# Mutational analysis of a nanobody designed against a PNKP phosphatase domain-containing protein

The target is a polynucleotide kinase PNKP phosphatase domain-containing protein.

Target sequence: MVVIFDLDGTLANIEHRRHLVTNGNHNWDKFYEECVNDTPNVPVMMIYKILQKQNDTTMAILSGRSEVVRKQTEDWLDTNFIKYDILKMRPENDYTPDEELKRKWMIEISNREMIFCVFDDRQKVVDMWRQEGLCCFQVAKVDF

Starting nanobody, numbered sequentially rather than by an antibody scheme: EVQLVESGGGLVQAGGSLRLSCVASGIDYPLYFMAWYRQPPGNERDWVATILDDDTRYADSVKGRFTVSRDNAKNTLYLQMNSLEPEDTATYYCWDFYSAIWGQGTLVTVSS

Predicted starting complex, target first:
């Protein structure tokens, strides 16, 4: 079975850097650079670990986070004991909305029927997962 | 209120062993993501070991000598310290990643 997790606002707490891109701010370079300082969202990480231990389970992380920080993201995941089979990140200069980008990745990585559930936080993305007929656990409701 | 209380420290000769305990109170969750740190006299806190569920990671200086474990029925984190060296002399602290709380520390002194 395939289980899908979002990263920002799901596995990773991002509140410390949210101000860089809200309230008229557009400091996306700094916003991505600060990802190394994210704290883990421990309850979500515990559920991740439980699901990962199930037989024949593929763990996929699908993130709208930019590929420019892939190395930092991989290091953060390793430091926090988050092992994964698939990591998809937003290509540099790709401005496709998160929900469309993740729908594309869903089709690329698996047959729909193999997807057991999804964890995500952004309402537009959660709505997309549910419209595709998937069980989506909305971790937290955020305006970001 | 979450509180962490370390115990089991003391004076031990080089080559000896100690088991440290960290008892958590005021929690309604399992001790899933925890760490041990130590602060040598006059120095900064150094990372010792981390446990996340069944996964463990150790600082190179203690690898093979120290073992972290937990007993969720007792809300207790353990650090088994074997083959102790004078360089292991420090105050040992437990850390809970979920609550972001430190314990008060327990002193370990390793004599030559």
């Amino acid at each position: 079975m395939v289980v899908i997790f979002d990263l920002d606002g799901t596995l990773a707490n991002i509140e410390h850097r949210r101000h860089l891109v809200t309230n008229g701010n557009h400091n996306w370079d700094k916003f991505y650079e600060e990802c190394v300082n994210d704290t883990p969202n421990v309850p979500v990480m515990m559920i991740y670990k439980i699901l990962q231990k199930q037989n024949d389970t593929t763990m996929a992380i699908l993130s709208g986070r930019s590929e420019v920080v892939r190395k930092q993201t991989e290091d953060w995941l390793d430091t926090n004991f988050i092992k994964y089979d698939i990591l998809k990140m937003r290509p540099e200069n790709d401005y496709t909305p998160d929900e469309e980008l993740k729908r594309k990745w869903m089709i690329e990585i698996s047959n729909r029927e193999m997807i057991f559930c999804v964890f995500d936080d952004r309402q537009k993305v959660v709505d997309m997962w549910r419209q595709e007929g998937l069980c989506c656990f909305q971790v937290a409701k955020v305006d970001f | 209120e979450v509180q962490l209380v370390e115990s089991g420290g003391g004076l031990v000769q080089a080559g000896g062993s100690l088991r440290l305990s960290c008892v958590a109170s005021g929690i309604d969750y399992p001790l899933y993501f925890m760490a041990w740190y130590r602060q040598p006299p006059g120095n900064e806190r150094d990372w010792v070991a981390t446990i996340l569920d069944d996964d463990t990671r150790y600082a190179d200086s203690v690898k093979g000598r120290f073992t972290v474990s937990r007993d969720n029925a007792k809300n207790t984190l353990y650090l088994q310290m074997n083959s102790l060296e004078p360089e292991d002399t420090a105050t040992y602290y437990c850390w809970d990643f979920y609550s972001a709380i430190w314990g008060q520390g327990t002193l370990v002194t390793v004599s030559s």

All structures and changes in binding described here are computed, not measured.

## 1. D55Q

The predicted affinity conferred by D55Q, in CDR2, trails that of the starting design, which serves as the reference. The mutation exchanges a negative charge for a longer, neutral amide. Neither nanobody can be placed reliably on the target, so contacts cannot explain the decline.

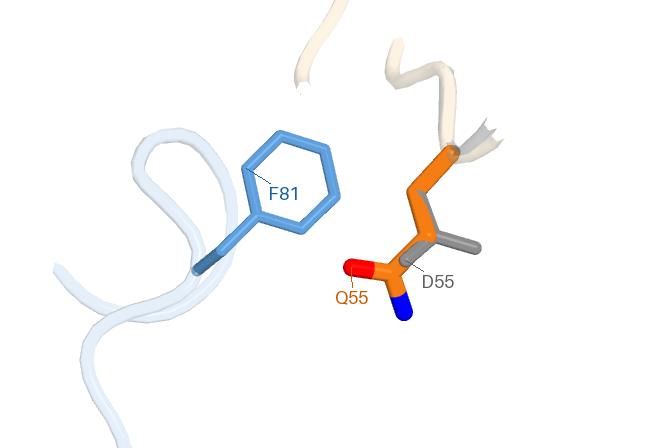
D55Q near target F81, with the old binder laid onto the new pose (old side chain gray, new side chain orange, target residues blue). These views use one predicted model apiece and draw its polar contacts as dashes; the discussion ignores those that don't recur across predictions.

## 2. D53S

D53S, also in CDR2, probably makes a worse binder than the reference. Serine removes a charge and shortens the side chain, but the binding position remains uncertain and offers no structural explanation.

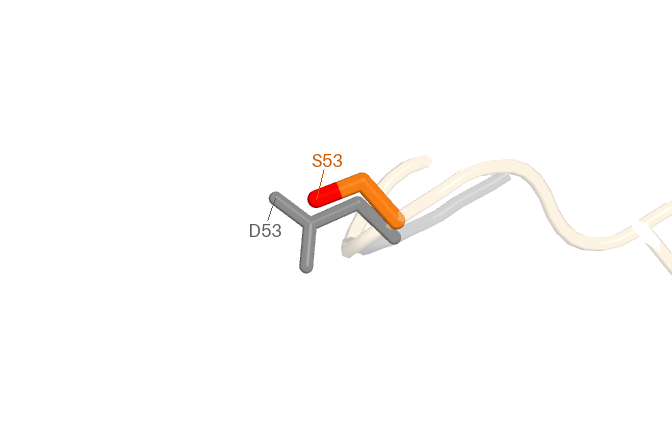
D53S, with the old binder laid onto the new pose and no target residue near enough to draw.

## 3. F97Y and Y98V

Taken together, the CDR3 mutations F97Y and Y98V may well weaken binding relative to the reference. One aromatic ring gains a hydroxyl, while its neighbour becomes a small, branched side chain. Without a dependable model of the complex, neither can be tied to an interaction.

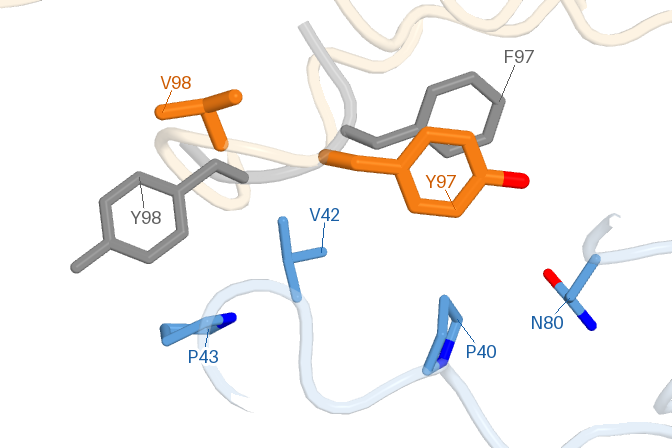
F97Y and Y98V, shown with target P40, V42, P43 and N80.

## 4. D54Y, D55E and R57V

In the D54Y/D55E/R57V candidate, predicted recognition of the target is poorer than in the reference. CDR2 loses a negative and a positive charge, and its acidic side chain at position 55 lengthens. The nanobody still has no settled orientation, and the three effects cannot be separated.

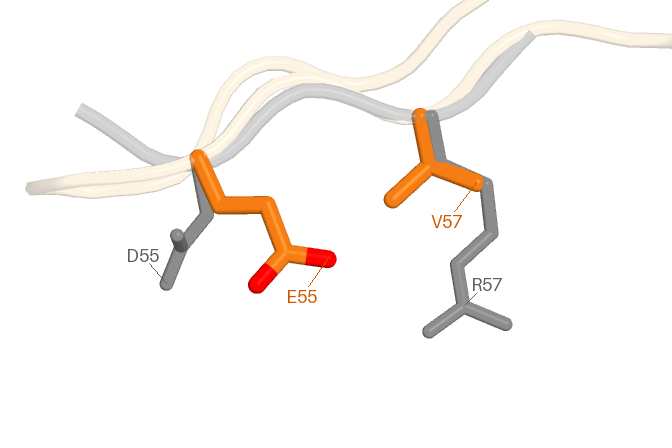
R57V and D55E, with the old binder laid onto the new pose and no target residue within drawing range.

## 5. Y98S

The affinity computed for Y98S falls below that of the reference. A large CDR3 ring gives way to a small polar group, but with the complex unresolved, no lost contact can be identified. The starting design remains the reference.

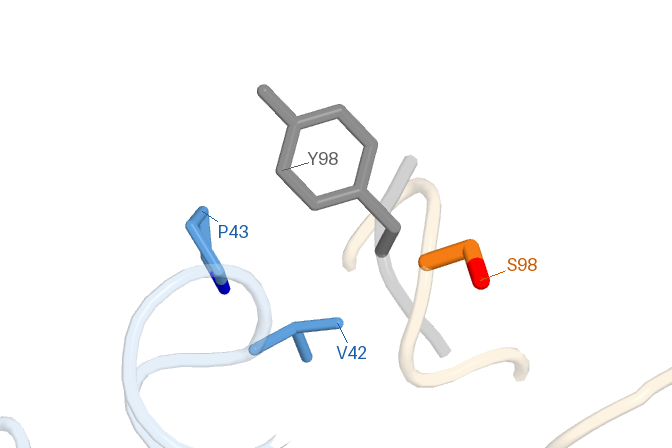
Y98S, shown with target V42 and P43.

## 6. D55Q and W95I

Combining D55Q with W95I, at the base of CDR3, probably yields a far better binder than the reference. A well-defined complex now emerges, in which nanobody Q55 lies against F81 in a target loop and I95 only grazes target T39.

Since D55Q alone was unfavorable, the gain appears to require W95I, either by itself or in concert with Q55. Isoleucine makes so little contact that removal of the bulky tryptophan may be what matters, perhaps by letting neighbouring residues settle onto the target. Both mutations are carried forward in the new reference.

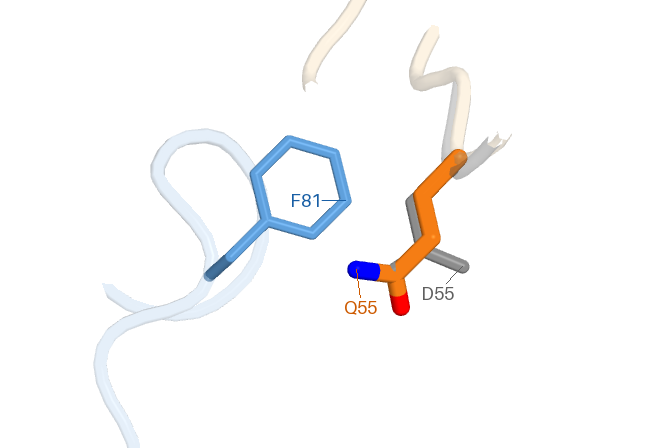
D55Q beside target F81, with the old binder laid onto the new pose.

## 7. Q55L and R57Y

The Q55L/R57Y candidate may well bind much less tightly than the reference. Before mutation, nanobody Q55 touches target F81, while R57 forms a salt bridge with target D78, hydrogen-bonds to its backbone and rests against T79 and F81. Afterwards, the nanobody can no longer be positioned with confidence.

Arginine suits this site because its long chain can follow an aromatic surface while its charged tip reaches an acid. Tyrosine cannot supply that charge, which makes R57Y the likelier cause, although it is not tested separately.

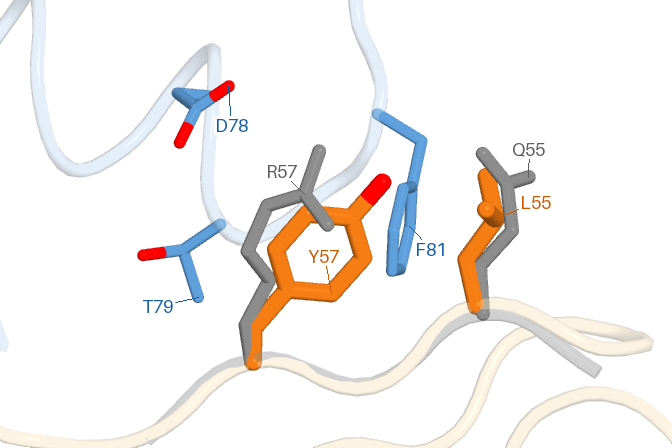
R57Y and Q55L with target D78, T79 and F81, the candidate being laid onto the earlier design's pose.

## 8. Y32D

With Y32D, in CDR1, modelled recognition of the target improves over the reference. Neither tyrosine nor aspartate engages the target consistently, so contacts do not account for the gain. An indirect effect on loop shape or overall charge is possible. Y32D is retained in the new reference.

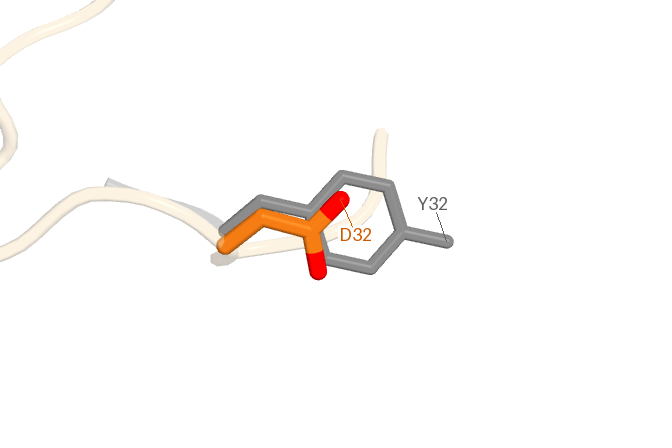
Y32D, with no target residue close enough to appear.

## 9. F33V

The predicted affinity conferred by F33V, in CDR1, lies far below that of the reference. Nanobody F33 spans a hydrophobic patch formed by target P40, V42, M45 and F81, whereas valine reaches only M45.

The disturbance also spreads. Nanobody D46 loses its hydrogen bond to target N37, nanobody W102 leaves target T39, and nanobody R57 comes near the similarly charged target K83. The broad phenyl ring therefore seems both to fill the patch and to hold the wider interface in register.

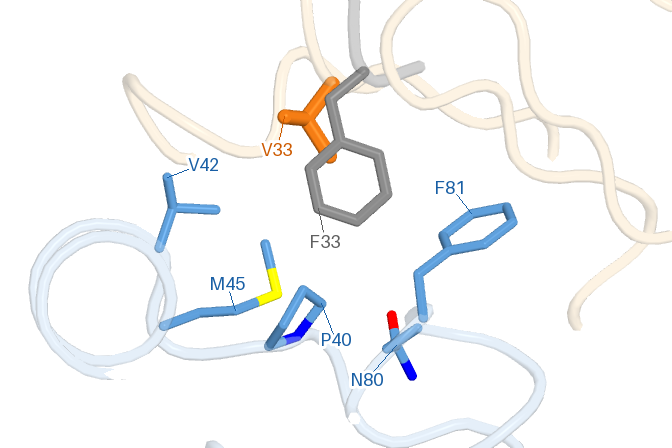
F33V, shown with target P40, V42, M45, N80 and F81.

## 10. D28S, L52K and F97Y

D28S in CDR1, L52K in CDR2 and F97Y in CDR3 together probably make a better binder than the reference. Their contact partners are unchanged. Nanobody position 28 has no persistent contact, K52 meets target F81 as leucine did, and Y97 covers target T39 and P40 as phenylalanine did.

Lysine's methylene chain can stand in for leucine against a ring, and tyrosine preserves a flat face against proline. This suggests why the mutations are tolerated, but not which one brings the improvement. All three enter the new reference.

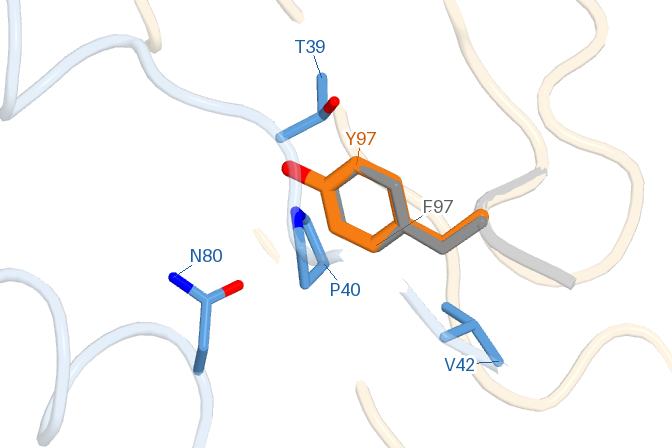
F97Y, shown with target T39, P40, V42 and N80.

## 11. F33L

Taken alone, F33L may well bind the target less tightly than the reference. Here nanobody F33 contacts target P40, V42 and M45, and leucine gives these up for F81. With both valine and leucine faring worse, hydrophobicity alone appears insufficient: the patch seems to favor the reach and flat shape of phenylalanine.

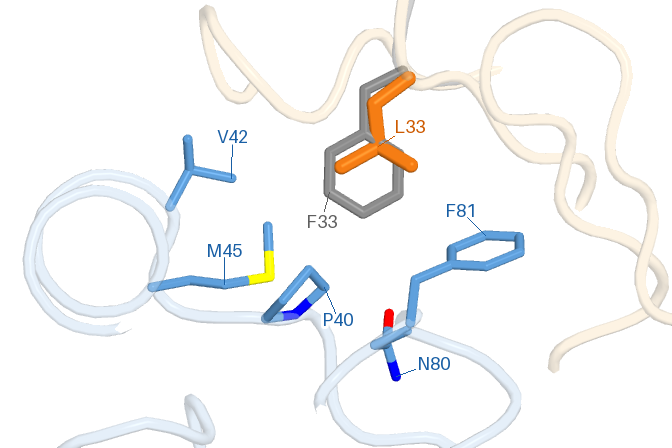
F33L, shown with target P40, V42, M45, N80 and F81.

## 12. Q55F, Y97L and Y98W

In the Q55F/Y97L/Y98W candidate, recognition of the target is expected to be poorer than in the reference. Nanobody F55 keeps the contact with target F81, and L97 keeps those with T39 and P40. W98 still touches target M46 but loses V42, which tyrosine also reached.

Framework residue Y37 of the nanobody gains contacts with target N37 and T39, and a hydrogen bond to the backbone of D38. These additions may reflect a shifted fit rather than a better one, and no single mutation can be blamed for the decline.

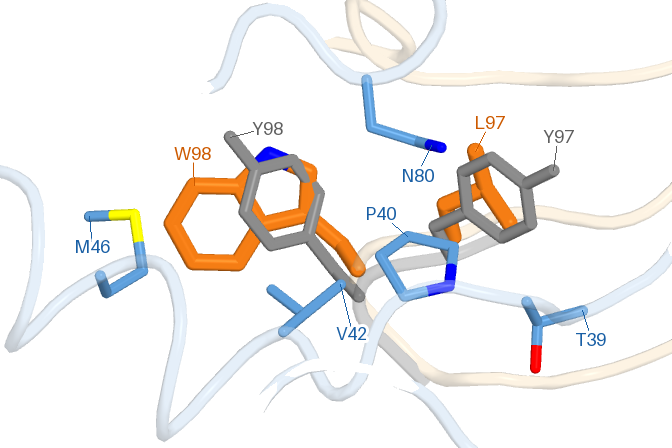
Y97L and Y98W, shown with target T39, P40, V42, M46 and N80.

## 13. K52E and Q55D

The computed affinity of the K52E/Q55D candidate trails that of the reference. Both CDR2 positions remain against target F81, and nanobody E52 adds a salt bridge with target K49. One possible explanation is that two carboxylates are costly to strip of water beside a hydrophobic ring, particularly in a loop that already carries D53 and D54. The new ion pair apparently does not compensate.

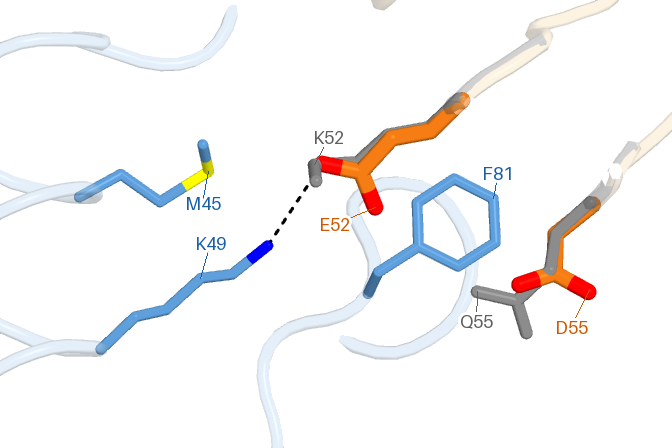
K52E and Q55D, shown with target M45, K49 and F81.

## 14. R57W and Y97Q

R57W with Y97Q probably produces a far worse binder than the reference. The defined binding mode disappears, and with it the contacts of nanobody R57 with target D78, T79 and F81, and of nanobody Y97 with T39 and P40.

Tryptophan cannot form the salt bridge, and glutamine offers no ring to the proline, so either could contribute. The result echoes candidate 7, where an aromatic replacement for R57 also accompanied the loss of a reliable complex.

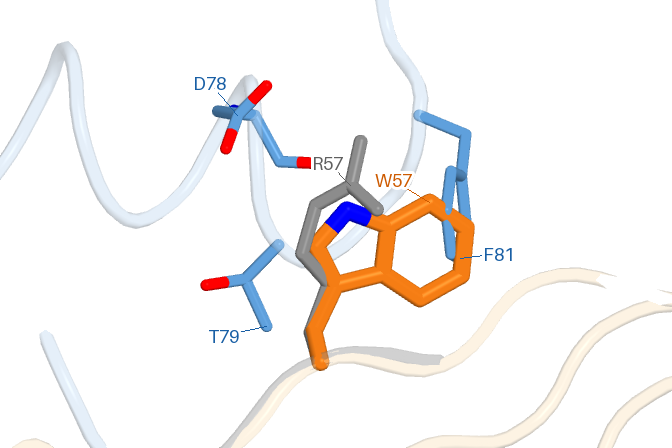
R57W with target D78, T79 and F81, the candidate being laid onto the earlier design's pose.

## 15. I95V, Y97M and Y98F

Taken together, the CDR3 mutations I95V, Y97M and Y98F may well leave binding much weaker than in the reference. Nanobody V95 loses the marginal contact with target T39, M97 retains P40 but not T39, and F98 retains M46 but not V42. Nanobody Y37 moves into contact with T39.

Each mutation is chemically modest, yet each reduces coverage of the target. The large predicted decline may be their cumulative effect.

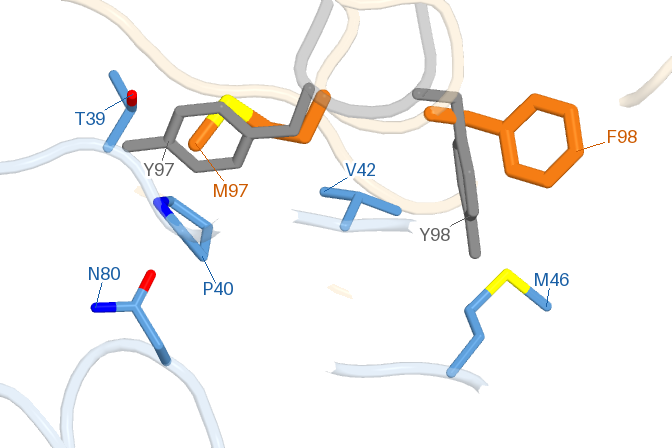
Y97M and Y98F, shown with target T39, P40, V42, M46 and N80.

## 16. Y98S

With Y98S, predicted recognition of the target is about equal to that in the reference. Nanobody Y98 lies against target V42 and M46, whereas serine merely brushes V42. The ring thus appears dispensable, and its lost V42 contact is unlikely by itself to explain candidates 12 and 15.

The same mutation was unfavorable in the starting design, so its effect seems to depend on the surrounding sequence. The reference keeps Y98.

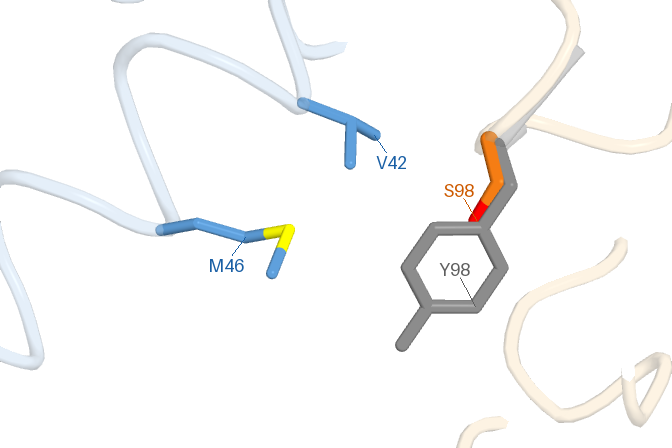
Y98S, shown with target V42 and M46.

## 17. Q55L and Y97L

The affinity expected from Q55L with Y97L is lower than that of the reference. Nanobody L55 still meets target F81, and L97 still meets T39 and P40. Nanobody Y37 gains a contact with T39 and a hydrogen bond to the target D38 backbone, while nanobody E44 hydrogen-bonds to target H19.

These contacts do not explain the decline, although Y97L is shared with candidate 12, suggesting that leucine fits less well than a ring. The complex stays well defined with L55, which further implicates R57Y in candidate 7, albeit in a different background.

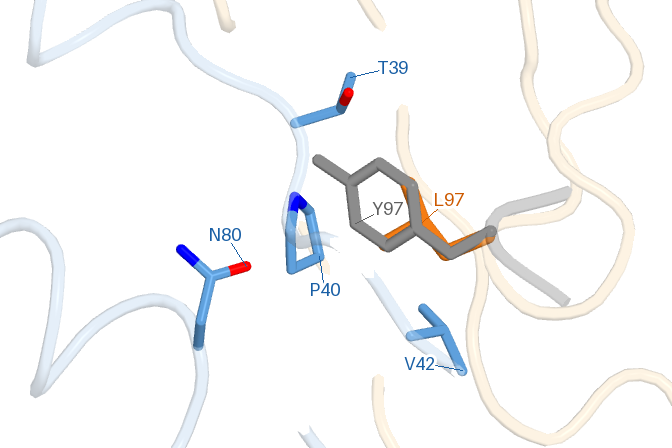
Y97L, shown with target T39, P40, V42 and N80.

## The final design and the preferences of the target

Candidate 10 is the best design overall. It carries D28S, Y32D, L52K, D55Q, W95I and F97Y, adopts a confidently modelled interface, and is predicted to bind far better than the starting nanobody.

Final sequence: EVQLVESGGGLVQAGGSLRLSCVASGISYPLDFMAWYRQPPGNERDWVATIKDDQTRYADSVKGRFTVSRDNAKNTLYLQMNSLEPEDTATYYCIDYYSAIWGQGTLVTVSS

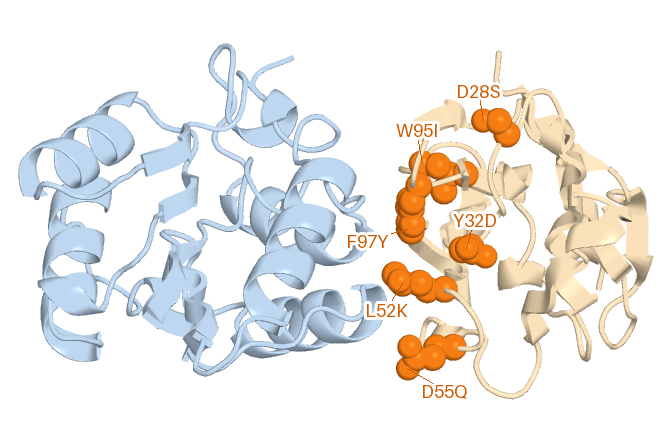
The final complex, with the target pale blue, the nanobody pale orange and side chains that differ from the start as orange spheres.

The predictions favor a binder that covers the target's T39–P40 loop and the adjoining helical residues V42 and M45, while also engaging D78, T79 and F81. The clearest preference is for phenylalanine at nanobody position 33, over P40, V42 and M45. Arginine at 57, paired with D78, and an aromatic ring at 97, against T39 and P40, are also favored, though the evidence comes from combined mutations.

Around target F81, the predictions favor K52 and Q55 over a pair of acids, and no candidate with a hydrophobic residue at 55 improves on glutamine. Isoleucine is preferred to tryptophan at 95, at least alongside Q55, and aspartate to tyrosine at 32, while position 98 tolerates serine. The framework completes the modelled interface: nanobody D46 and the W47 backbone hydrogen-bond to target N37, W47 touches T79, and W102 touches T39, although D46 also sits near the negatively charged target E34.

The changes to avoid, on these predictions, are smaller aliphatic residues at 33, loss of the arginine at 57, paired acids beside F81, and simultaneous trimming of the CDR3 side chains. An added hydrogen bond or salt bridge is not in itself a sign of tighter predicted binding.